# Mutations in a minibinder directed at a rhodanese domain-containing protein

## The starting design

The starting design was a 63-residue minibinder that laid two helices against a rhodanese domain-containing protein from Hyphomicrobiales. All structures and binding effects described here were computed, not measured.

Target sequence: MNRRAFLLLAATCSLPRHAEAQTPLPSLSVRETHEAVKAGKLVLVDIRTSEEWADTGVPEGAIKLDMTGSAFEVRLAALKLDHPGKPIALICRTGNRTSTLQKKLAGRGWTNLIDVRGGLLGNPKDKGWLAEGLPVTTYP

Starting binder sequence: QIDIEGVNEEEYDEMVIELVPLIEEQERASAKSDDEEAIRRARRMLRRMARMLLRIDEYLRQQ

On the binder's first helix, Val16, Val20 and Ile23 formed a nonpolar ridge against target residues including Val74, Trp110 and Leu81, while Glu24 paired with target Lys80. On the second helix, Leu46, Leu53 and Leu54 met target Leu81 and Val74, flanked by polar links from Arg47 to target Asp82 and from Asp57 to target Ser70.

Each round mutated the best binder so far, called the working design, and was compared with it. Mutations were carried forward only when predicted binding improved.

## Round 1: p.Tyr12Leu and p.Leu53Trp

Binder Tyr12 grazed target Ser70, Ala71 and Val74, and Leu53 rested on that same valine. In the prediction, the pair of mutations seemed to hurt binding severely. Leu12 made no lasting contact, and Trp53 met target Ala71 and Val74 in a shifted pose. The bulky indole may have displaced the helices, although its effect was not isolated.

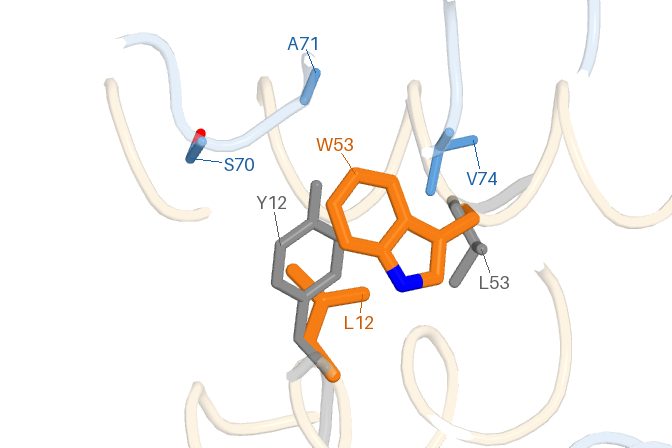
Mutations p.Leu53Trp and p.Tyr12Leu near target Ser70, Ala71 and Val74 (blue), with old side chains gray, new ones orange and the old binder overlaid on the new pose. The close-ups each come from a single predicted structure, whose polar contacts are dashed; the text counts only contacts that most of the models share.

## Round 2: p.Asp57Val

Binder Asp57 hydrogen-bonded to target Ser70 and lay against Ala71. The computed verdict on valine was strongly detrimental. The variant could not be placed reliably on the target, suggesting that this loop needs a polar partner, or that β-branched valine suited this part of the helix poorly.

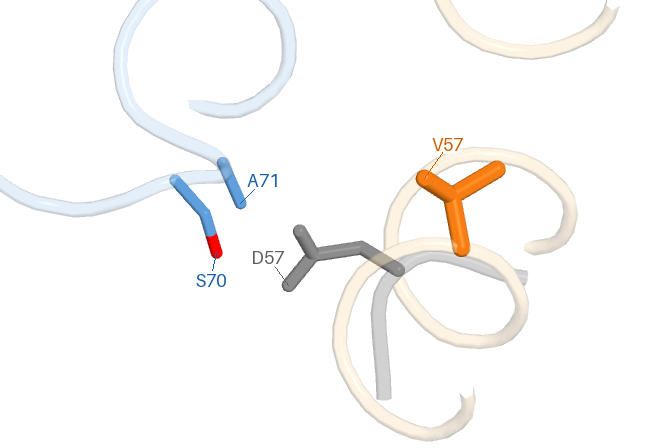
Mutation p.Asp57Val beside target Ser70 and Ala71, with the variant superimposed on the earlier pose.

## Round 3: p.Met49Arg

Met49, on the binder's second helix, had no persistent target contact. The predicted affinity conferred by arginine exceeded that of the working design, and the mutation was kept. Arg49 also stayed clear of the target, but the pose shifted, bringing binder Leu19 onto target Ala77 and breaking the salt bridge from binder Glu27 to target Lys80. The benefit was presumably indirect.

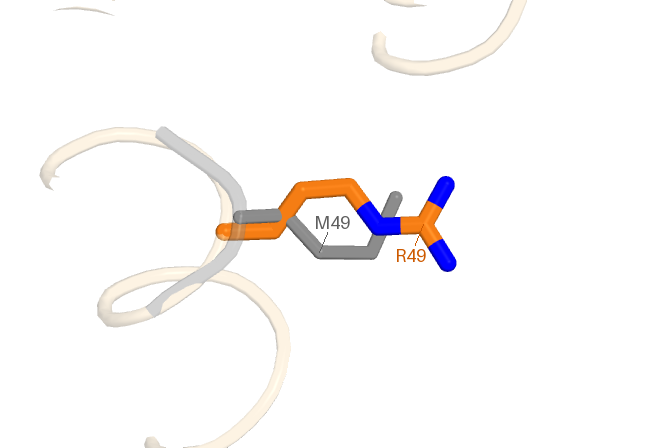
Mutation p.Met49Arg, with no target residue near enough to be shown.

## Round 4: p.Val16Trp and p.Arg61Ser

Binder Val16 sat against target Glu73 and Val74, while Arg61 hydrogen-bonded to target Ser70. With these mutations, modelled affinity fell steeply. Trp16 additionally reached target Arg108, Ser61 only brushed Ser70, and binder Leu19 left target Ala77. The large ring may have wedged the first helix away, although the two mutations were not separated.

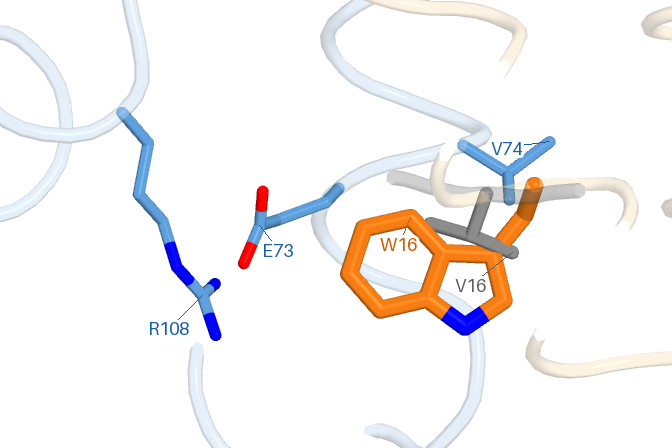
Mutation p.Val16Trp among target Glu73, Val74 and Arg108.

## Round 5: p.Val20His and p.Leu54His

Binder Val20 leaned on target Trp110, and Leu54 on target Val74 and Arg75. Given the two histidines, predicted binding dropped sharply. His20 hydrogen-bonded to the target backbone at Thr111, and His54 to target Arg75 while leaving Val74. The new polar bonds probably failed to repay the loss of aliphatic packing.

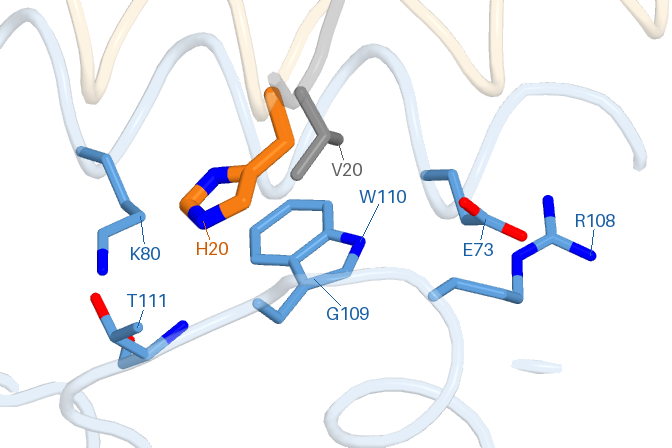
Mutation p.Val20His with nearby target residues, including Lys80, Trp110 and Thr111.

## Round 6: p.Leu22Ala

Binder Leu22 lay on the first helix without engaging the target. Following its mutation, the binder was expected to bind about as strongly as before, so leucine stayed. Ala22 was equally detached, consistent with a position outside the binding face.

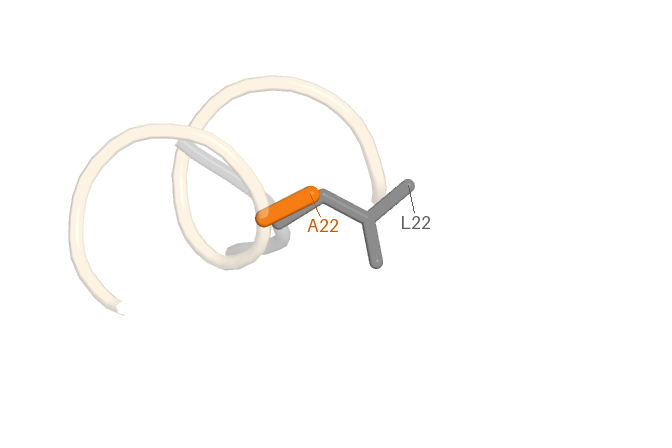
Mutation p.Leu22Ala, with no target residue within drawing range.

## Round 7: p.Tyr12Leu and p.Leu46Val

Binder Tyr12 skimmed target Ala71 and Val74, and Leu46 pressed on target Leu81. Together the mutations appeared to damage predicted binding badly, and no dependable pose emerged. Valine may have been too short to cover Leu81. However, p.Tyr12Leu also featured in the large loss of round 1, so the tyrosine may matter more than its light contacts implied.

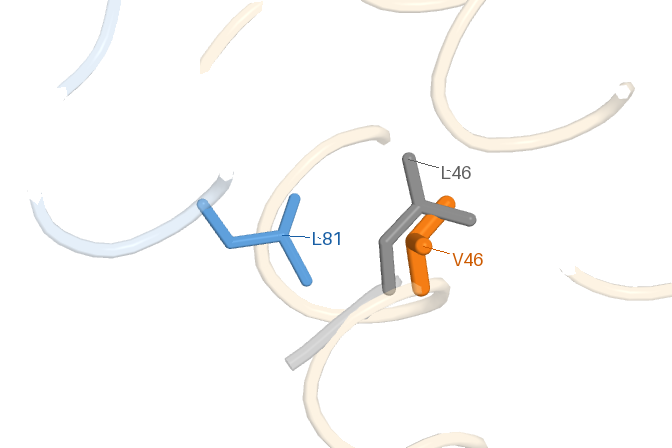
Mutation p.Leu46Val next to target Leu81.

## Round 8: p.Glu27Ser

In the working design, Glu27 made only glancing contact with target Lys80, Pro84 and Gly85. The serine variant was computed to be detrimental. Ser27 no longer reached the target consistently, so a long acidic side chain near Lys80 probably helped even without a stable salt bridge.

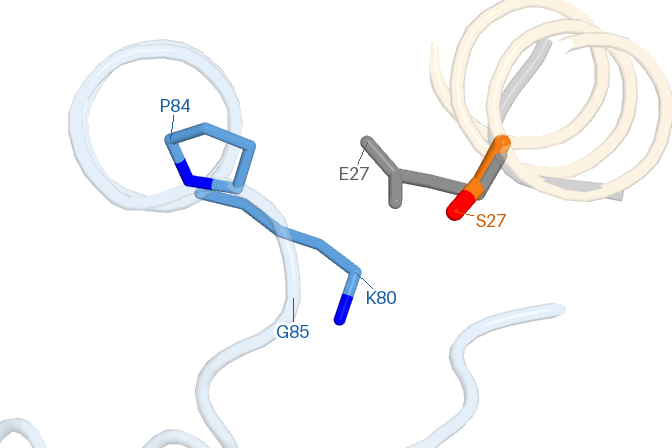
Mutation p.Glu27Ser with target Lys80, Pro84 and Gly85.

## Round 9: p.Glu24Asn and p.Leu46Pro

Binder Glu24 formed a salt bridge with target Lys80, lay against Trp110 and hydrogen-bonded to both the side chain and backbone of Thr111. Binder Leu46 covered target Leu81. The variant's predicted affinity trailed far behind that of the working design. In a different pose, Asn24 bonded to target Gly109 and Thr111, and Pro46 had no regular partner. Both the lost charge and a helix-breaking proline were plausible causes.

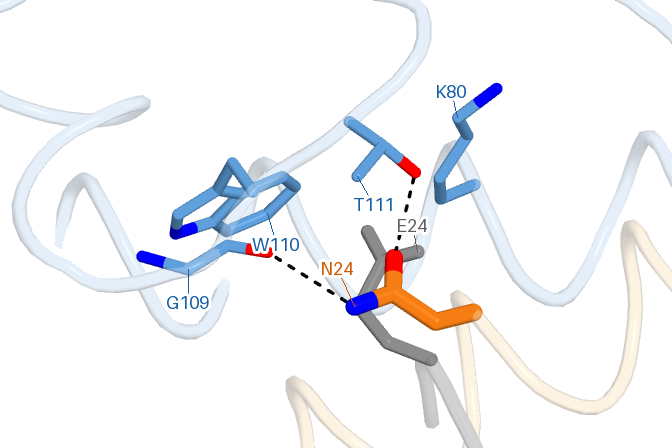
Mutation p.Glu24Asn with target Lys80, Gly109, Trp110 and Thr111.

## Round 10: p.Glu25Ala

Binder Glu25 made no sustained contact with the target. With alanine there, computed affinity stayed roughly where it was, and the mutation was not adopted. Ala25 also remained off the interface, suggesting that this charge contributed little.

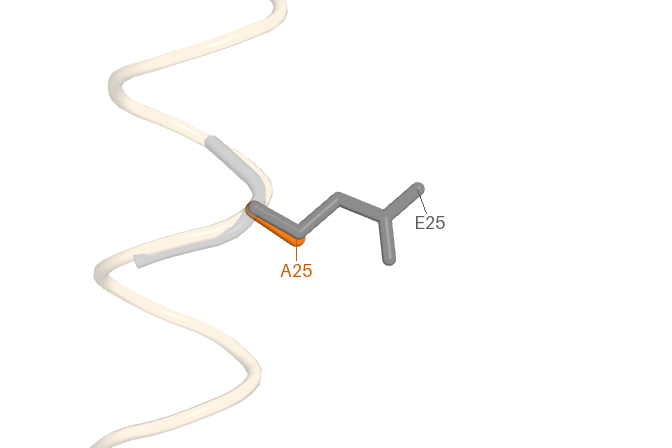
Mutation p.Glu25Ala, with no target residue close enough to appear.

## Round 11: p.Leu19Thr and p.Arg61Gly

Binder Leu19 rested on target Ala77, and Arg61 bonded to target Ser70. Modelled binding dropped with this pair. Neither new residue held a target contact. Lost packing may have been responsible, as may the weaker tendency of threonine and glycine to form helices.

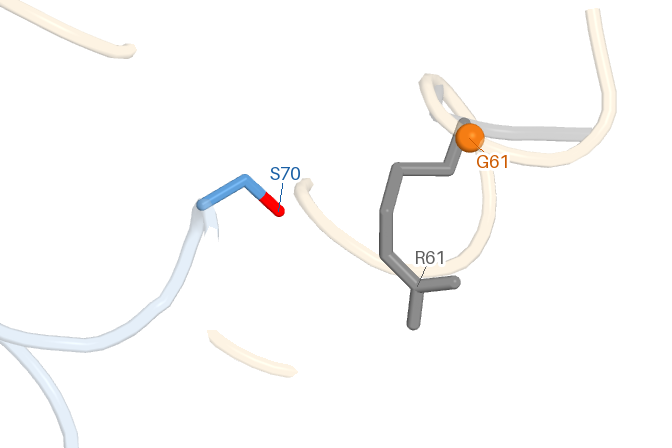
Mutation p.Arg61Gly near target Ser70.

## Round 12: p.Leu19Pro and p.Leu54Glu

Binder Leu19 touched target Ala77, while Leu54 spanned target Val74 and Arg75. Following these mutations, the binder was predicted to bind far more weakly. Its placement became uncertain. Proline could have distorted the first helix, and glutamate would have brought a charge against nonpolar Val74.

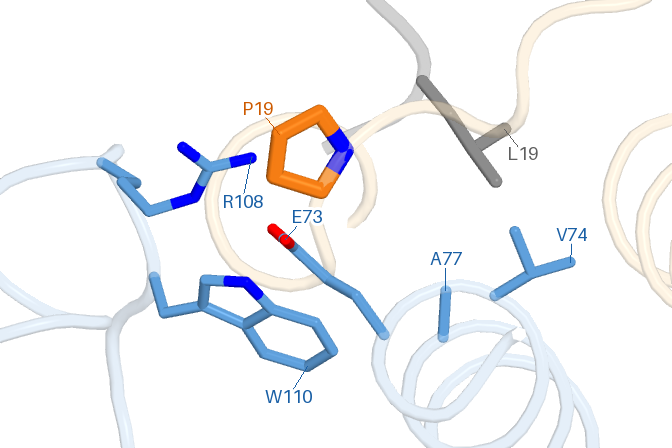
Mutation p.Leu19Pro, overlaid on the earlier pose, with target Glu73, Val74, Ala77, Arg108 and Trp110.

## Round 13: p.Pro21Leu and p.Ile23Val

Pro21 sat within the binder's first helix without a target partner, and Ile23 contacted target Ala77, Lys80 and Leu81. The pair seemed to help binding in the prediction, and both mutations joined the working design.

Leu21 just reached target Gly109, while Val23 retained Lys80 and Leu81. Elsewhere, binder Asp13 gained a salt bridge to target Arg108, Ile17 settled against that arginine, and Val20 met target Gly109, although Asp57 lost its bond to target Ser70. Removing proline may have regularised the helix, but the smaller valine could also have let it sit closer.

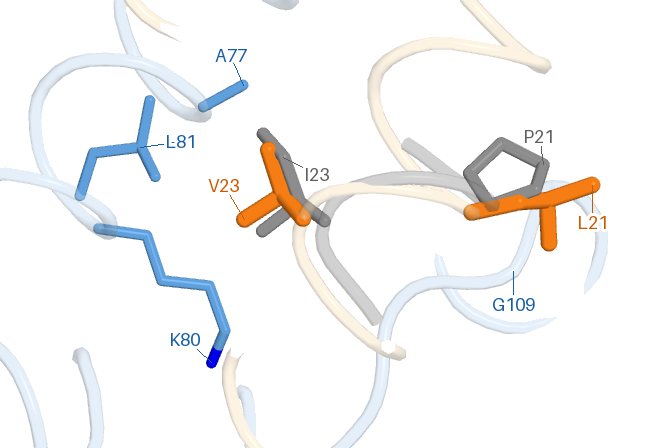
Mutations p.Ile23Val and p.Pro21Leu with target Ala77, Lys80, Leu81 and Gly109.

## Round 14: p.Val16Leu and p.Arg47Lys

Binder Val16 lay on target Glu73 and Val74, while Arg47 touched target Leu81 and paired with Asp82. The computed verdict was essentially neutral, and neither mutation was kept. Leu16 held the same partners, and Lys47 preserved the salt bridge while adding target Ala78. Conserving aliphatic character and positive charge apparently sufficed.

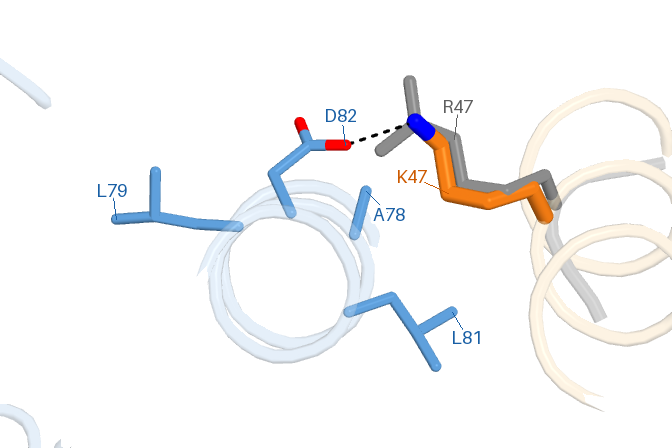
Mutation p.Arg47Lys with target Ala78, Leu79, Leu81 and Asp82.

## Round 15: p.Arg61Leu

Arg61, near the binder's C-terminus, now simply rested against target Ser70. The affinity predicted with leucine about equalled that of the working design, which was retained. Leu61 still met Ser70 in a shifted pose, and binder Asp57 regained its hydrogen bond there. The arginine's charge therefore seemed dispensable.

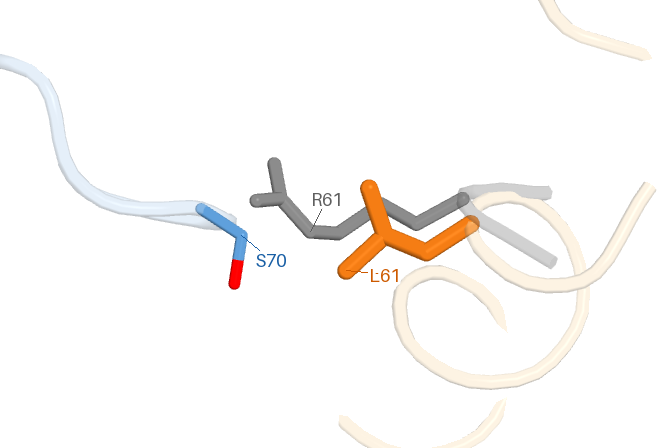
Mutation p.Arg61Leu beside target Ser70.

## Round 16: p.Arg61Val

The same binder arginine, lying against target Ser70, was next changed to valine. Modelled affinity remained about where it had been, and arginine stayed. Val61 scarcely reached Ser70, while binder Asp57 bonded to and leaned on that serine. Close packing from position 61 appeared unnecessary.

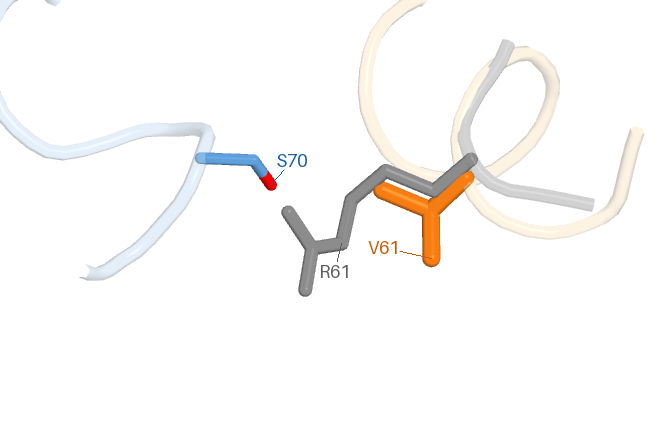
Mutation p.Arg61Val beside target Ser70.

## Round 17: p.Val16Tyr and p.Arg61His

Binder Val16 contacted target Glu73 and Val74, and Arg61 target Ser70. Given these mutations, predicted binding dropped markedly. Tyr16 hydrogen-bonded to target Glu73 and Trp110, but binder Ile17, Leu19 and Val20 each lost packing, and His61 disengaged. Since position 61 had tolerated other residues, aromatic crowding at position 16 was the likelier cause, echoing round 4.

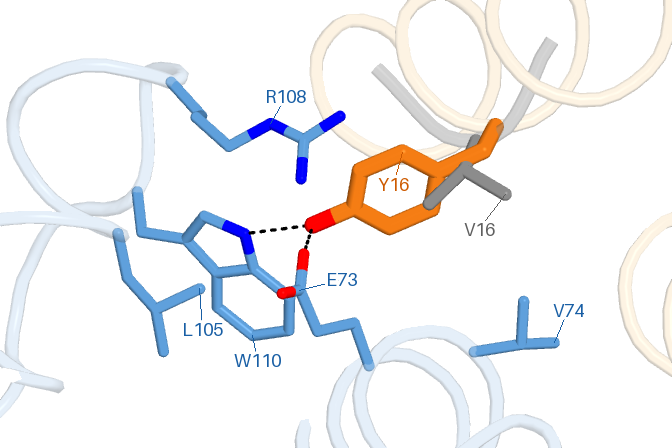
Mutation p.Val16Tyr among target Glu73, Val74, Leu105, Arg108 and Trp110.

## Round 18: p.Val23Gln and p.Glu24Val

Binder Val23 sat on target Lys80 and Leu81, and Glu24 engaged target Lys80, Trp110 and Thr111. After both changes, the binder was expected to bind much more weakly. The new residues made only marginal contacts, the pose shifted, and binder Asp13 and Ile17 left target Arg108. Reversing the nonpolar and polar pattern probably mismatched this surface.

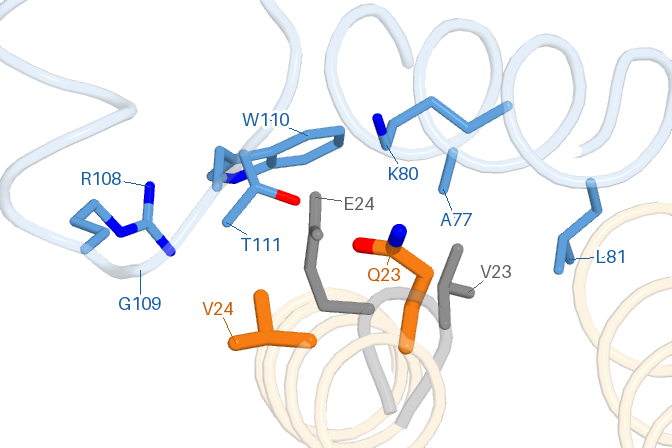
Mutations p.Glu24Val and p.Val23Gln with target residues including Lys80, Leu81, Trp110 and Thr111.

## Round 19: p.Leu21Arg and p.Ala50Gly

Binder Leu21 lightly touched target Gly109, as Ala50 did target Val74. The mutations seemed to matter little for predicted binding and were not retained. Arg21 had no lasting contact, and Gly50 still grazed Val74. Any benefit at position 21 may thus have come from removing proline more than from adding leucine.

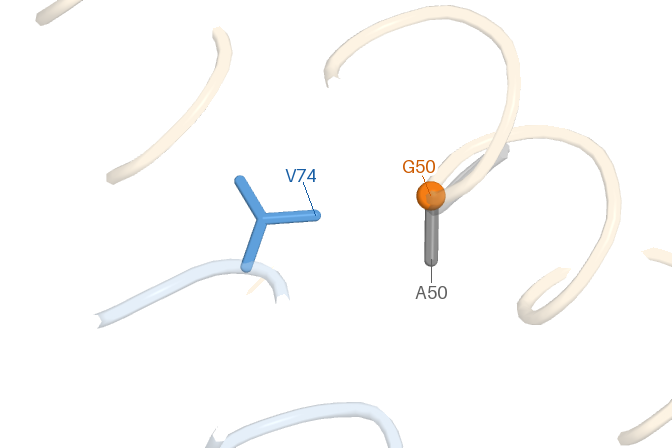
Mutation p.Ala50Gly near target Val74.

## The design carrying p.Pro21Leu, p.Ile23Val and p.Met49Arg

The best design overall was that of round 13. Its interface was modelled with confidence, and its predicted binding was far better than that of the starting design.

Final binder sequence: QIDIEGVNEEEYDEMVIELVLLVEEQERASAKSDDEEAIRRARRMLRRRARMLLRIDEYLRQQ

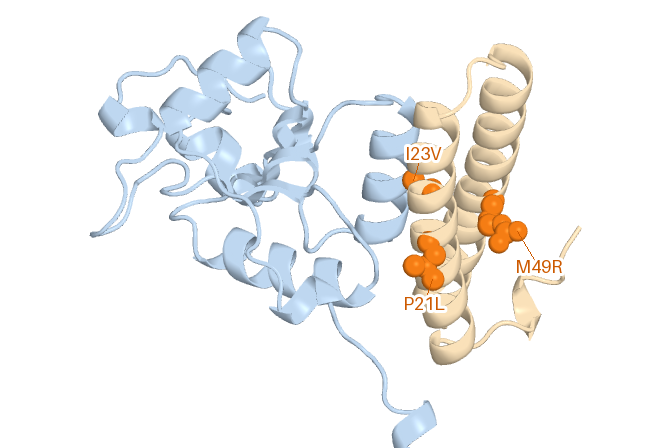
The final complex, with the target pale blue, the binder pale orange and side chains differing from the start as orange spheres.

Against this target, the predictions favored an aliphatic face of moderate bulk. Binder positions 16, 53 and 54 covered target Val74, position 19 met Ala77, position 20 met Trp110, and positions 23 and 46 covered Leu81. Around that face they favored matched polar groups: Glu24 for target Lys80 and Thr111, Glu27 nearby, Asp13 for target Arg108, Asp57 for the target's Ser70–Ala71 loop, and arginine or lysine at 47 for target Asp82. Of these, only Glu27 and Asp57 were tested singly, so the other assignments rest on contacts and paired mutations.

Binder positions 22, 25 and 61 tolerated change, and arginine was preferred to methionine at 49 despite lying off the interface. The predictions argued against large aromatics at 16 or 53, polar residues within the aliphatic face, removal of Tyr12 or the acids at 24, 27 and 57, and proline within either helix.